User: The target is a DsrH family protein from Methanothrix, possibly a single domain of it. Where does this 84-residue minibinder sit on it?

Target: MGPVVFLVDSPPYSYERAFGALNAAAVCLPIGSAVALYADGVYLALADQRGHLAGLLYAYPEIDVFAHEPSMAERGLLSCDLLDRVEMLDDLEFVERIKSFRAMVVM

Starting binder: HSIFELLEDFKIVVFSGKFMDLVFRYFEENPGDVDEDEIDDFVKSEEGSPFVDGEDAELVKYIINQLLPNFDSFFGAFLRRRLD

Predicted structure:
Amino acid sequence: MGPVVFLVDSPPYSYERAFGALNAAAVCLPIGSAVALYADGVYLALADQRGHLAGLLYAYPEIDVFAHEPSMAERGLLSCDLLDRVEMLDDLEFVERIKSFRAMVVM
Amino acid sequence: HSIFELLEDFKIVVFSGKFMDLVFRYFEENPGDVDEDEIDDFVKSEEGSPFVDGEDAELVKYIINQLLPNFDSFFGAFLRRRLD
Repeated sequence: MGPVVFLVDSPPYSYERAFGALNAAAVCLPIGSAVALYADGVYLALADQRGHLAGLLYAYPEIDVFAHEPSMAERGLLSCDLLDRVEMLDDLEFVERIKSFRAMVVM
Repeated sequence: HSIFELLEDFKIVVFSGKFMDLVFRYFEENPGDVDEDEIDDFVKSEEGSPFVDGEDAELVKYIINQLLPNFDSFFGAFLRRRLD
């Protein structure tokens, strides 16, 4: 059944999809879960405490989180102040990490 | 950069907005009091089965079963915020 990784790839225009995915990852912790930040989802890795996006990950400290580094680079985020807990991975590392799970869930 | 070409043979389970809306409507009257047989009936039903690959059925049922008791806290806020 698990472990499973939840892909967060939705833009920050609305917190609903990212919030839903994080909640789903939390209820799946008993079977093993993690969150993969991809495309527009990588904005959740920013350490900006005044932004709505940074606050979401603070609500779920127990969930392992990793981010797609090329998505960060494409958005100019590599020079930004980033959350230490988020592990940044290149294309191959990101895919290999996802494949260490039984399945990827996309919400 | 698209990772999906590198994930071609990997299991991907999609909980689309359309599917979640269907789950919400199907169990709307008693989301916190749904048993596993009712979830199994939904996943096998004409309405639910197009969204569920048979290989994924146990994972999909597990996720639905965990989410329904917390329906108002997880999805009420989610759905209400879509209207902003």

Reply: The site is largely hydrophobic. The binder's first helix lies against target Val95, Ile98 and Lys99, its strand pairs with target Met104 and Val106, and its later helices cover the target helix running from Glu16 to Ile31. All structures and binding effects here come from computational prediction, not laboratory measurement.

User: What does L6R do in the first round?

Reply: Binder Leu6, in the first helix, rests against target Val95 and has a backbone hydrogen bond to Lys99. Predicted binding is essentially unchanged, so the starting sequence remains the working design. Arg6 keeps the Val95 contact and forms a salt bridge with target Asp91, but losing the hydrogen bond and some neighboring packing may cancel that gain.

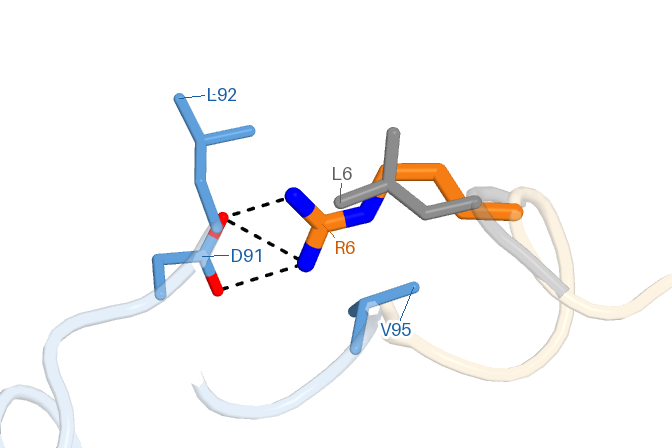
L6R, with the old side chain gray, the new one orange, and target Asp91, Leu92 and Val95 blue. The close-ups each come from a single predicted structure, whose polar contacts are dashed; the text counts only contacts that most of the models share.

User: What about K18E together with G54P?

Reply: Neither binder Lys18, in the second helix, nor Gly54, in the fourth, touches the target steadily. The pair is predicted to strengthen binding, and both mutations enter the working design. The new residues make no steady contact either, so the interface does not explain the gain. Proline might stiffen the binder, but neither mutation can be credited alone.

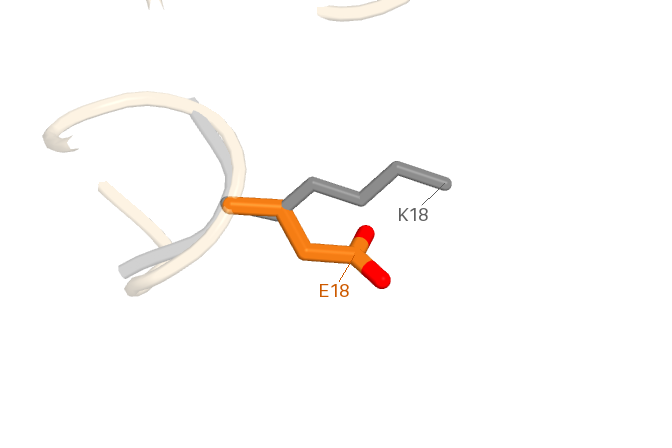
K18E, with no target residue near enough to show.

User: And F10N?

Reply: Binder Phe10, in the loop before the strand, nestles among target Ile98, Lys99, Phe101, Arg102, Ala103 and Met104. The mutation is predicted to weaken binding and is dropped. Asn10 reaches only Lys99, and the binder shifts on the target. A small polar amide probably cannot fill the space the ring occupies.

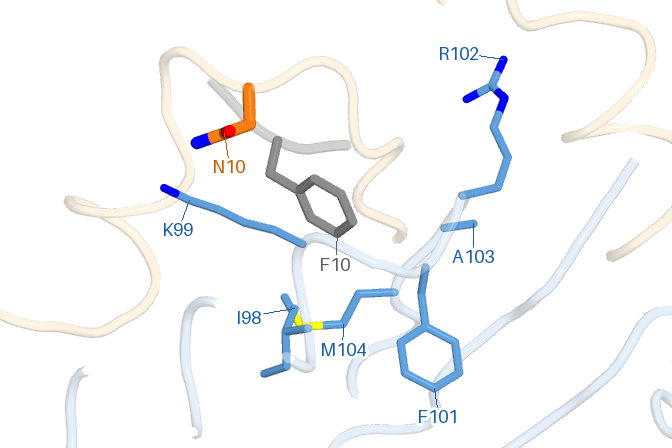
F10N beside target Ile98, Lys99 and Phe101 through Met104.

User: How does A77P fare?

Reply: Binder Ala77, in the fifth helix, only grazes target Glu16. Modelled binding stays about level, and the working design keeps alanine. Pro77 has no steady target contact, while binder Phe74 picks up target Val27. Proline often disturbs a helix, but any such cost is not apparent in this background.

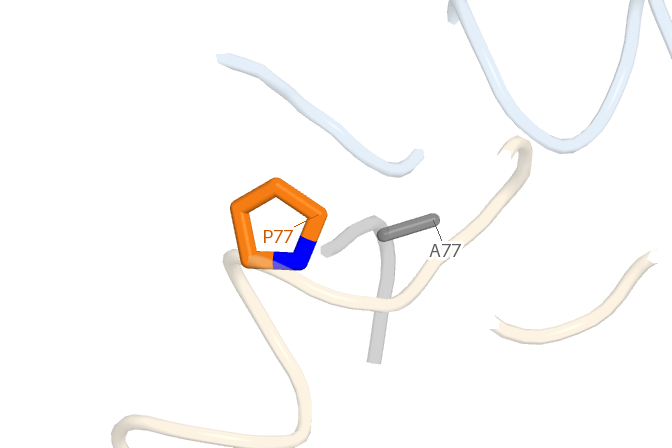
A77P, with the old binder overlaid on the new pose and no target residue in range.

User: What happens with R80K?

Reply: Binder Arg80, also in the fifth helix, forms a salt bridge with target Glu16. The swap makes little difference to predicted binding and is not kept. Lys80 merely brushes Glu16, and binder Phe78 gains contact with target Met107. Either the salt bridge is worth little or the new packing makes up for it.

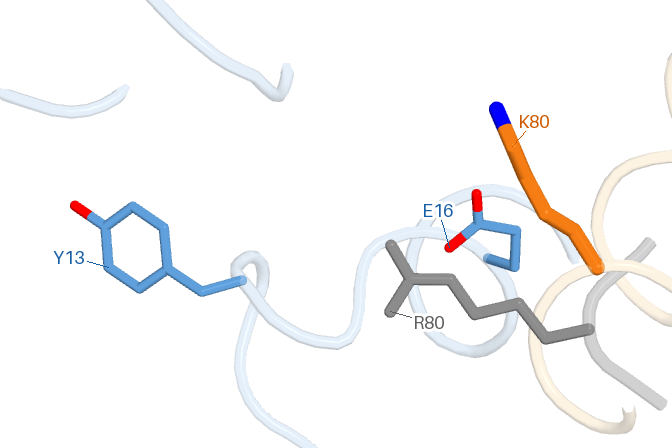
R80K near target Tyr13 and Glu16.

User: And S73L, in the same helix?

Reply: Binder Ser73 makes only glancing contact with target Phe19. This mutation is predicted to strengthen binding, and it joins K18E and G54P in the working design. Leu73 lies against target Phe19 and Asn23. Binder Phe74 gains target Ala24 and Val27, and binder Phe78 gains Met107, although binder Leu67 leaves Ala24. The larger hydrophobic side chain seems to seat the whole helix more snugly.

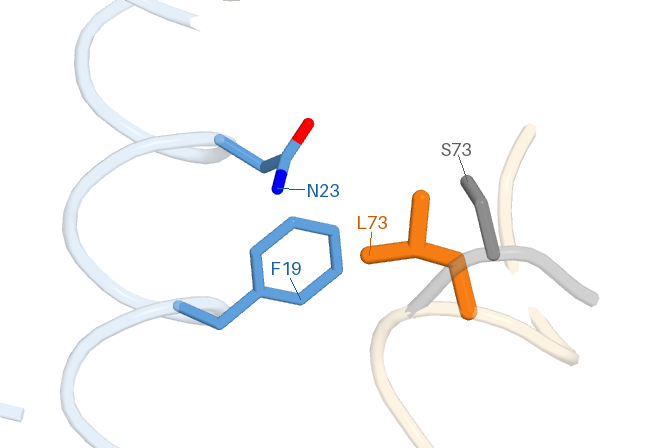
S73L with target Phe19 and Asn23.

User: What does F10N do on this working design?

Reply: Binder Phe10 still occupies the pocket between target Ile98 and Met104. Here the mutation is predicted to weaken binding greatly, so phenylalanine stays. Asn10 again touches only Lys99, and the binder moves. Binder Phe4 finds target Met104 and Val106, but those contacts apparently cannot replace the ring's.

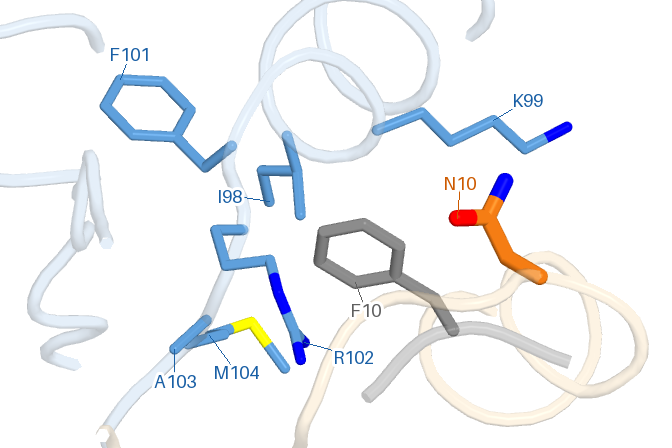
F10N in the Leu73 background, with target Ile98, Lys99 and Phe101 through Met104.

User: Suppose Q66R and F78Y come together.

Reply: Binder Gln66, in the fourth helix, leans on target Val27, while binder Phe78, in the fifth, covers target Arg17, Gly20 and Met107. Together they are predicted to weaken binding, and neither is retained. Arg66 keeps Val27 and adds a hydrogen bond to its backbone. Tyr78 trades its partners for target Glu16, and binder Leu73 and Phe74 lose packing. A displaced fifth helix is a plausible cause, though this round alone cannot separate the mutations.

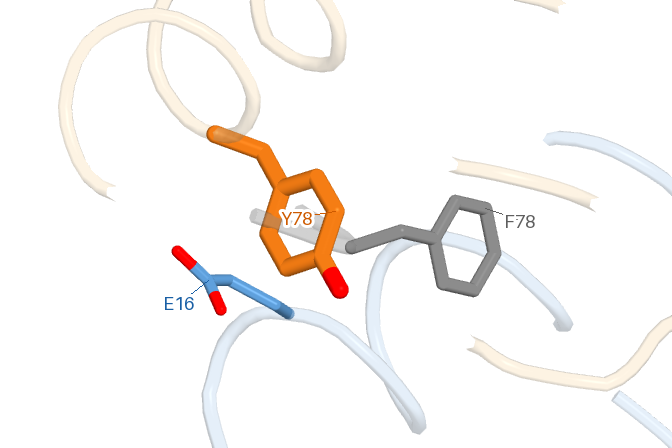
F78Y near target Glu16, with the old binder superimposed on the new pose.

User: And F78Y by itself?

Reply: Binder Phe78 starts from the same contacts with target Arg17, Gly20 and Met107. Binding is predicted to weaken sharply, and the mutation is discarded. Tyr78 only skims target Glu16, while binder Leu73 loses Asn23 and binder Phe74 loses Ala24. The added hydroxyl probably fits poorly where the plain ring lies close to the target. The comparison suggests that Q66R softens the loss, which need not mean it helps alone.

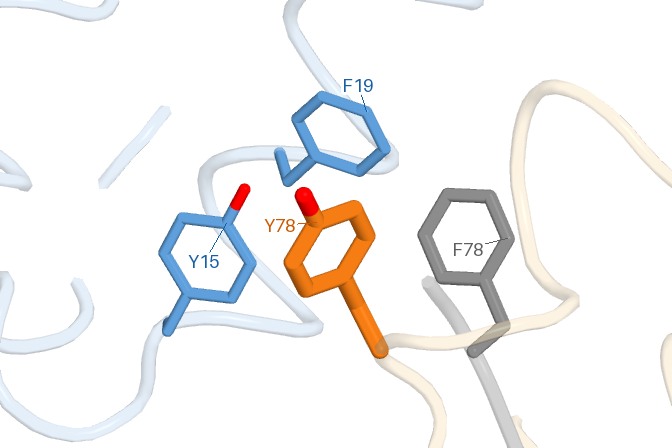
F78Y near target Tyr15 and Phe19, with the old binder overlaid on the new pose.

User: What about F10L?

Reply: Binder Phe10 spans target Ile98, Lys99 and Phe101 through Met104. Leucine is predicted to weaken binding by a wide margin and is not adopted. Leu10 hardly reaches Lys99 and Met104, and the binder shifts, rearranging the contacts of its first helix. With the asparagine results, this suggests that hydrophobicity is not enough and the pocket needs the ring's size and flat shape.

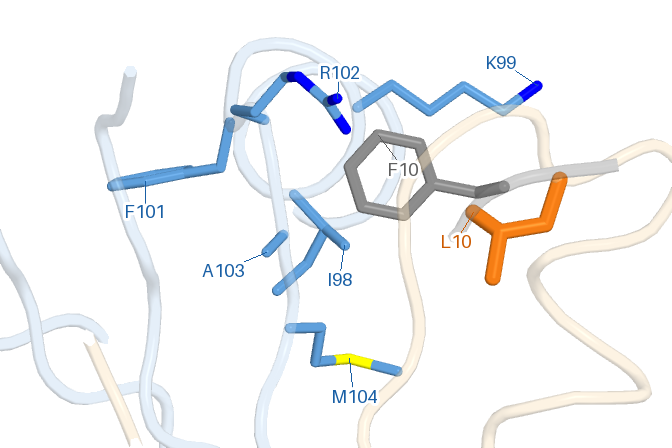
F10L among target Ile98, Lys99 and Phe101 through Met104.

User: How does L6R behave on the present working design?

Reply: Binder Leu6 still touches target Val95 and hydrogen-bonds through its backbone to Lys99. This time the mutation is predicted to weaken binding, so leucine remains. Arg6 preserves both contacts and adds the salt bridge to target Asp91, but binder Ile3 loses target His68 and binder Leu7 loses Val95. Those losses also occur in the neutral first round, so the contacts do not explain the difference.

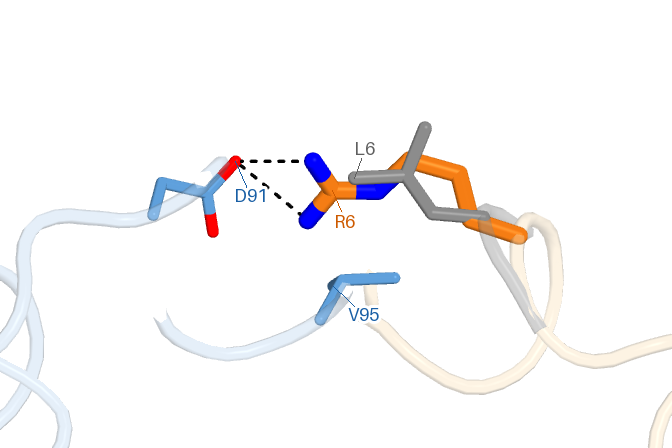
L6R beside target Asp91 and Val95.

User: What does S45T do?

Reply: Binder Ser45 lies in a loop with no lasting target contact. The mutation is predicted to weaken binding severely and is left out. Thr45 has no steady contact either. Elsewhere, binder Asp56 gains a salt bridge with target Arg102, while binder Met20, Ile63 and Leu73 lose target Met107, Val105 and Phe19, respectively. Threonine's branched side chain may alter the loop and nudge the helices, but that is an indirect inference.

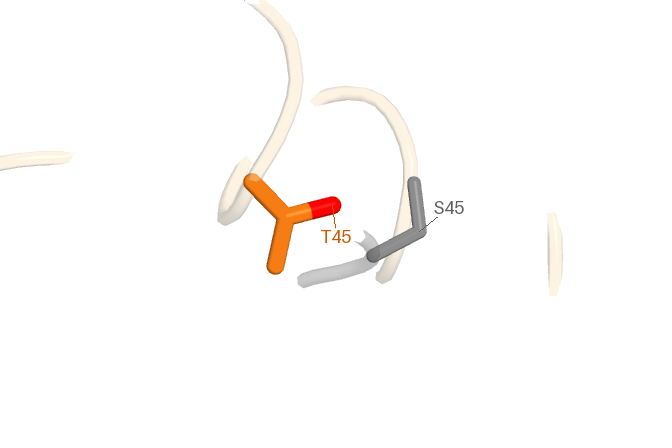
S45T, with the old binder superimposed on the new pose and no target residue close enough to draw.

User: And L7V?

Reply: Binder Leu7, in the first helix, fits against target Val95, Ile98, Lys99 and Met104. Valine is predicted to weaken binding, so the working design stands. Val7 holds Val95 and Ile98 but gives up Lys99 and Met104, and its neighbors repack. It is probably too short to reach from the target's helix across to its strand.

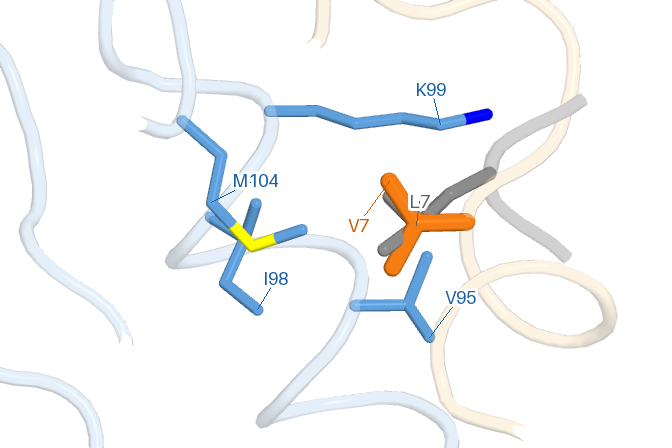
L7V with target Val95, Ile98, Lys99 and Met104.

User: What comes of pairing N70H with A77P?

Reply: Binder Asn70, in a loop, grazes target Val27, and binder Ala77 now lightly touches target Glu16, Arg17 and Gly20. Predicted binding weakens, and both mutations are set aside. His70 has no steady contact, and Pro77 rests on Glu16. Binder Leu73 loses target Phe19 and Asn23, and binder Phe74 loses Ala24. Undoing the packing that arrives with S73L may be the cost, though either mutation could be responsible.

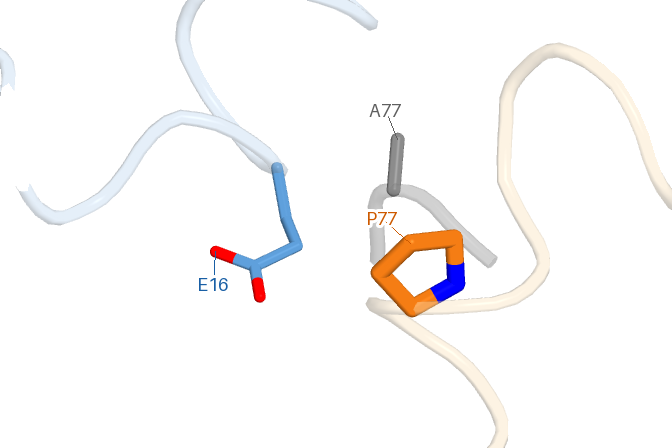
A77P near target Glu16, with the old binder overlaid on the new pose.

User: And L6R with A77P?

Reply: Binder Leu6 contacts target Val95 and Lys99, while binder Ala77 skims target Glu16, Arg17 and Gly20. The combination is predicted to weaken binding greatly and is not carried forward. Arg6 keeps those contacts and adds the Asp91 salt bridge, whereas Pro77 has no steady partner. Despite some new packing, binder Ile3, Leu7 and Met20 lose target His68, Val95 and Met107, respectively. The drop exceeds that of L6R alone, suggesting that proline adds a cost here, perhaps by straining its helix.

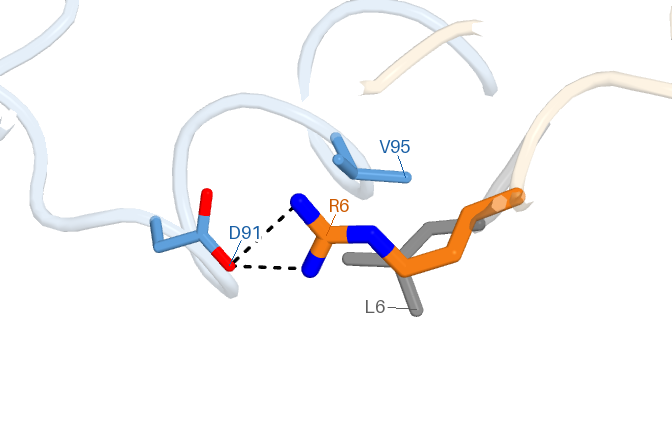
L6R from the pairing with A77P, beside target Asp91 and Val95.

User: What about L6R with K11Q?

Reply: Binder Leu6 again meets target Val95 and Lys99. Binder Lys11, just before the strand, touches target Ala103 and shares a backbone hydrogen bond with Met104. These mutations are predicted to weaken binding, so neither is kept. Both positions retain their contacts, Arg6 pairs with target Asp91, and Gln11 hydrogen-bonds to target Arg102. However, the first-helix losses seen with L6R recur, and binder Phe15 loses target Val105. The new polar contacts seem not to repay the lost packing.

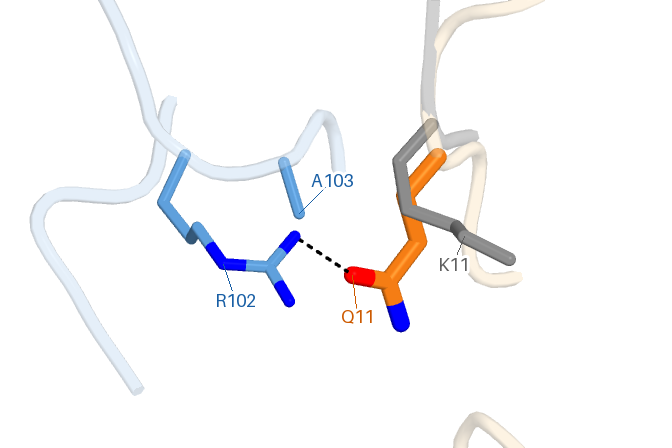
K11Q beside target Arg102 and Ala103.

User: Which design comes out best overall?

Reply: The one carrying K18E, G54P and S73L. It is predicted to bind far more strongly than the start, and its interface is modelled with confidence.

Final binder: HSIFELLEDFKIVVFSGEFMDLVFRYFEENPGDVDEDEIDDFVKSEEGSPFVDPEDAELVKYIINQLLPNFDLFFGAFLRRRLD

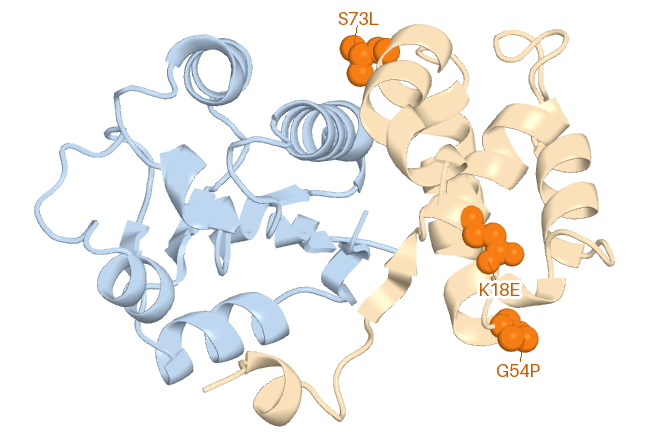
The final complex, with the target pale blue, the binder pale orange and the side chains that differ from the start as orange spheres.

User: What does this target want from a binder?

Reply: The predictions favor close hydrophobic packing on both sides of a paired strand. Binder Lys11, Val13 and Phe15 supply the backbone hydrogen bonds to target Met104 and Val106. On one side, binder Ile3 meets target Tyr38 and Phe94, position 7 favors leucine's reach over valine, and position 10 favors phenylalanine over leucine or asparagine. On the other, binder Tyr62 covers target Cys28 and Ile31, while the fifth helix does best with leucine at 73 against target Phe19 and Asn23, Phe74 beside it, and a ring without a hydroxyl at 78.

The predictions argue against shrinking the anchors at binder positions 7 and 10, or trading packing for a salt bridge, as arginine at 6 does. They also favor keeping binder Ser45, although it makes no steady target contact, and avoiding proline at 77 once the fifth helix is closely packed.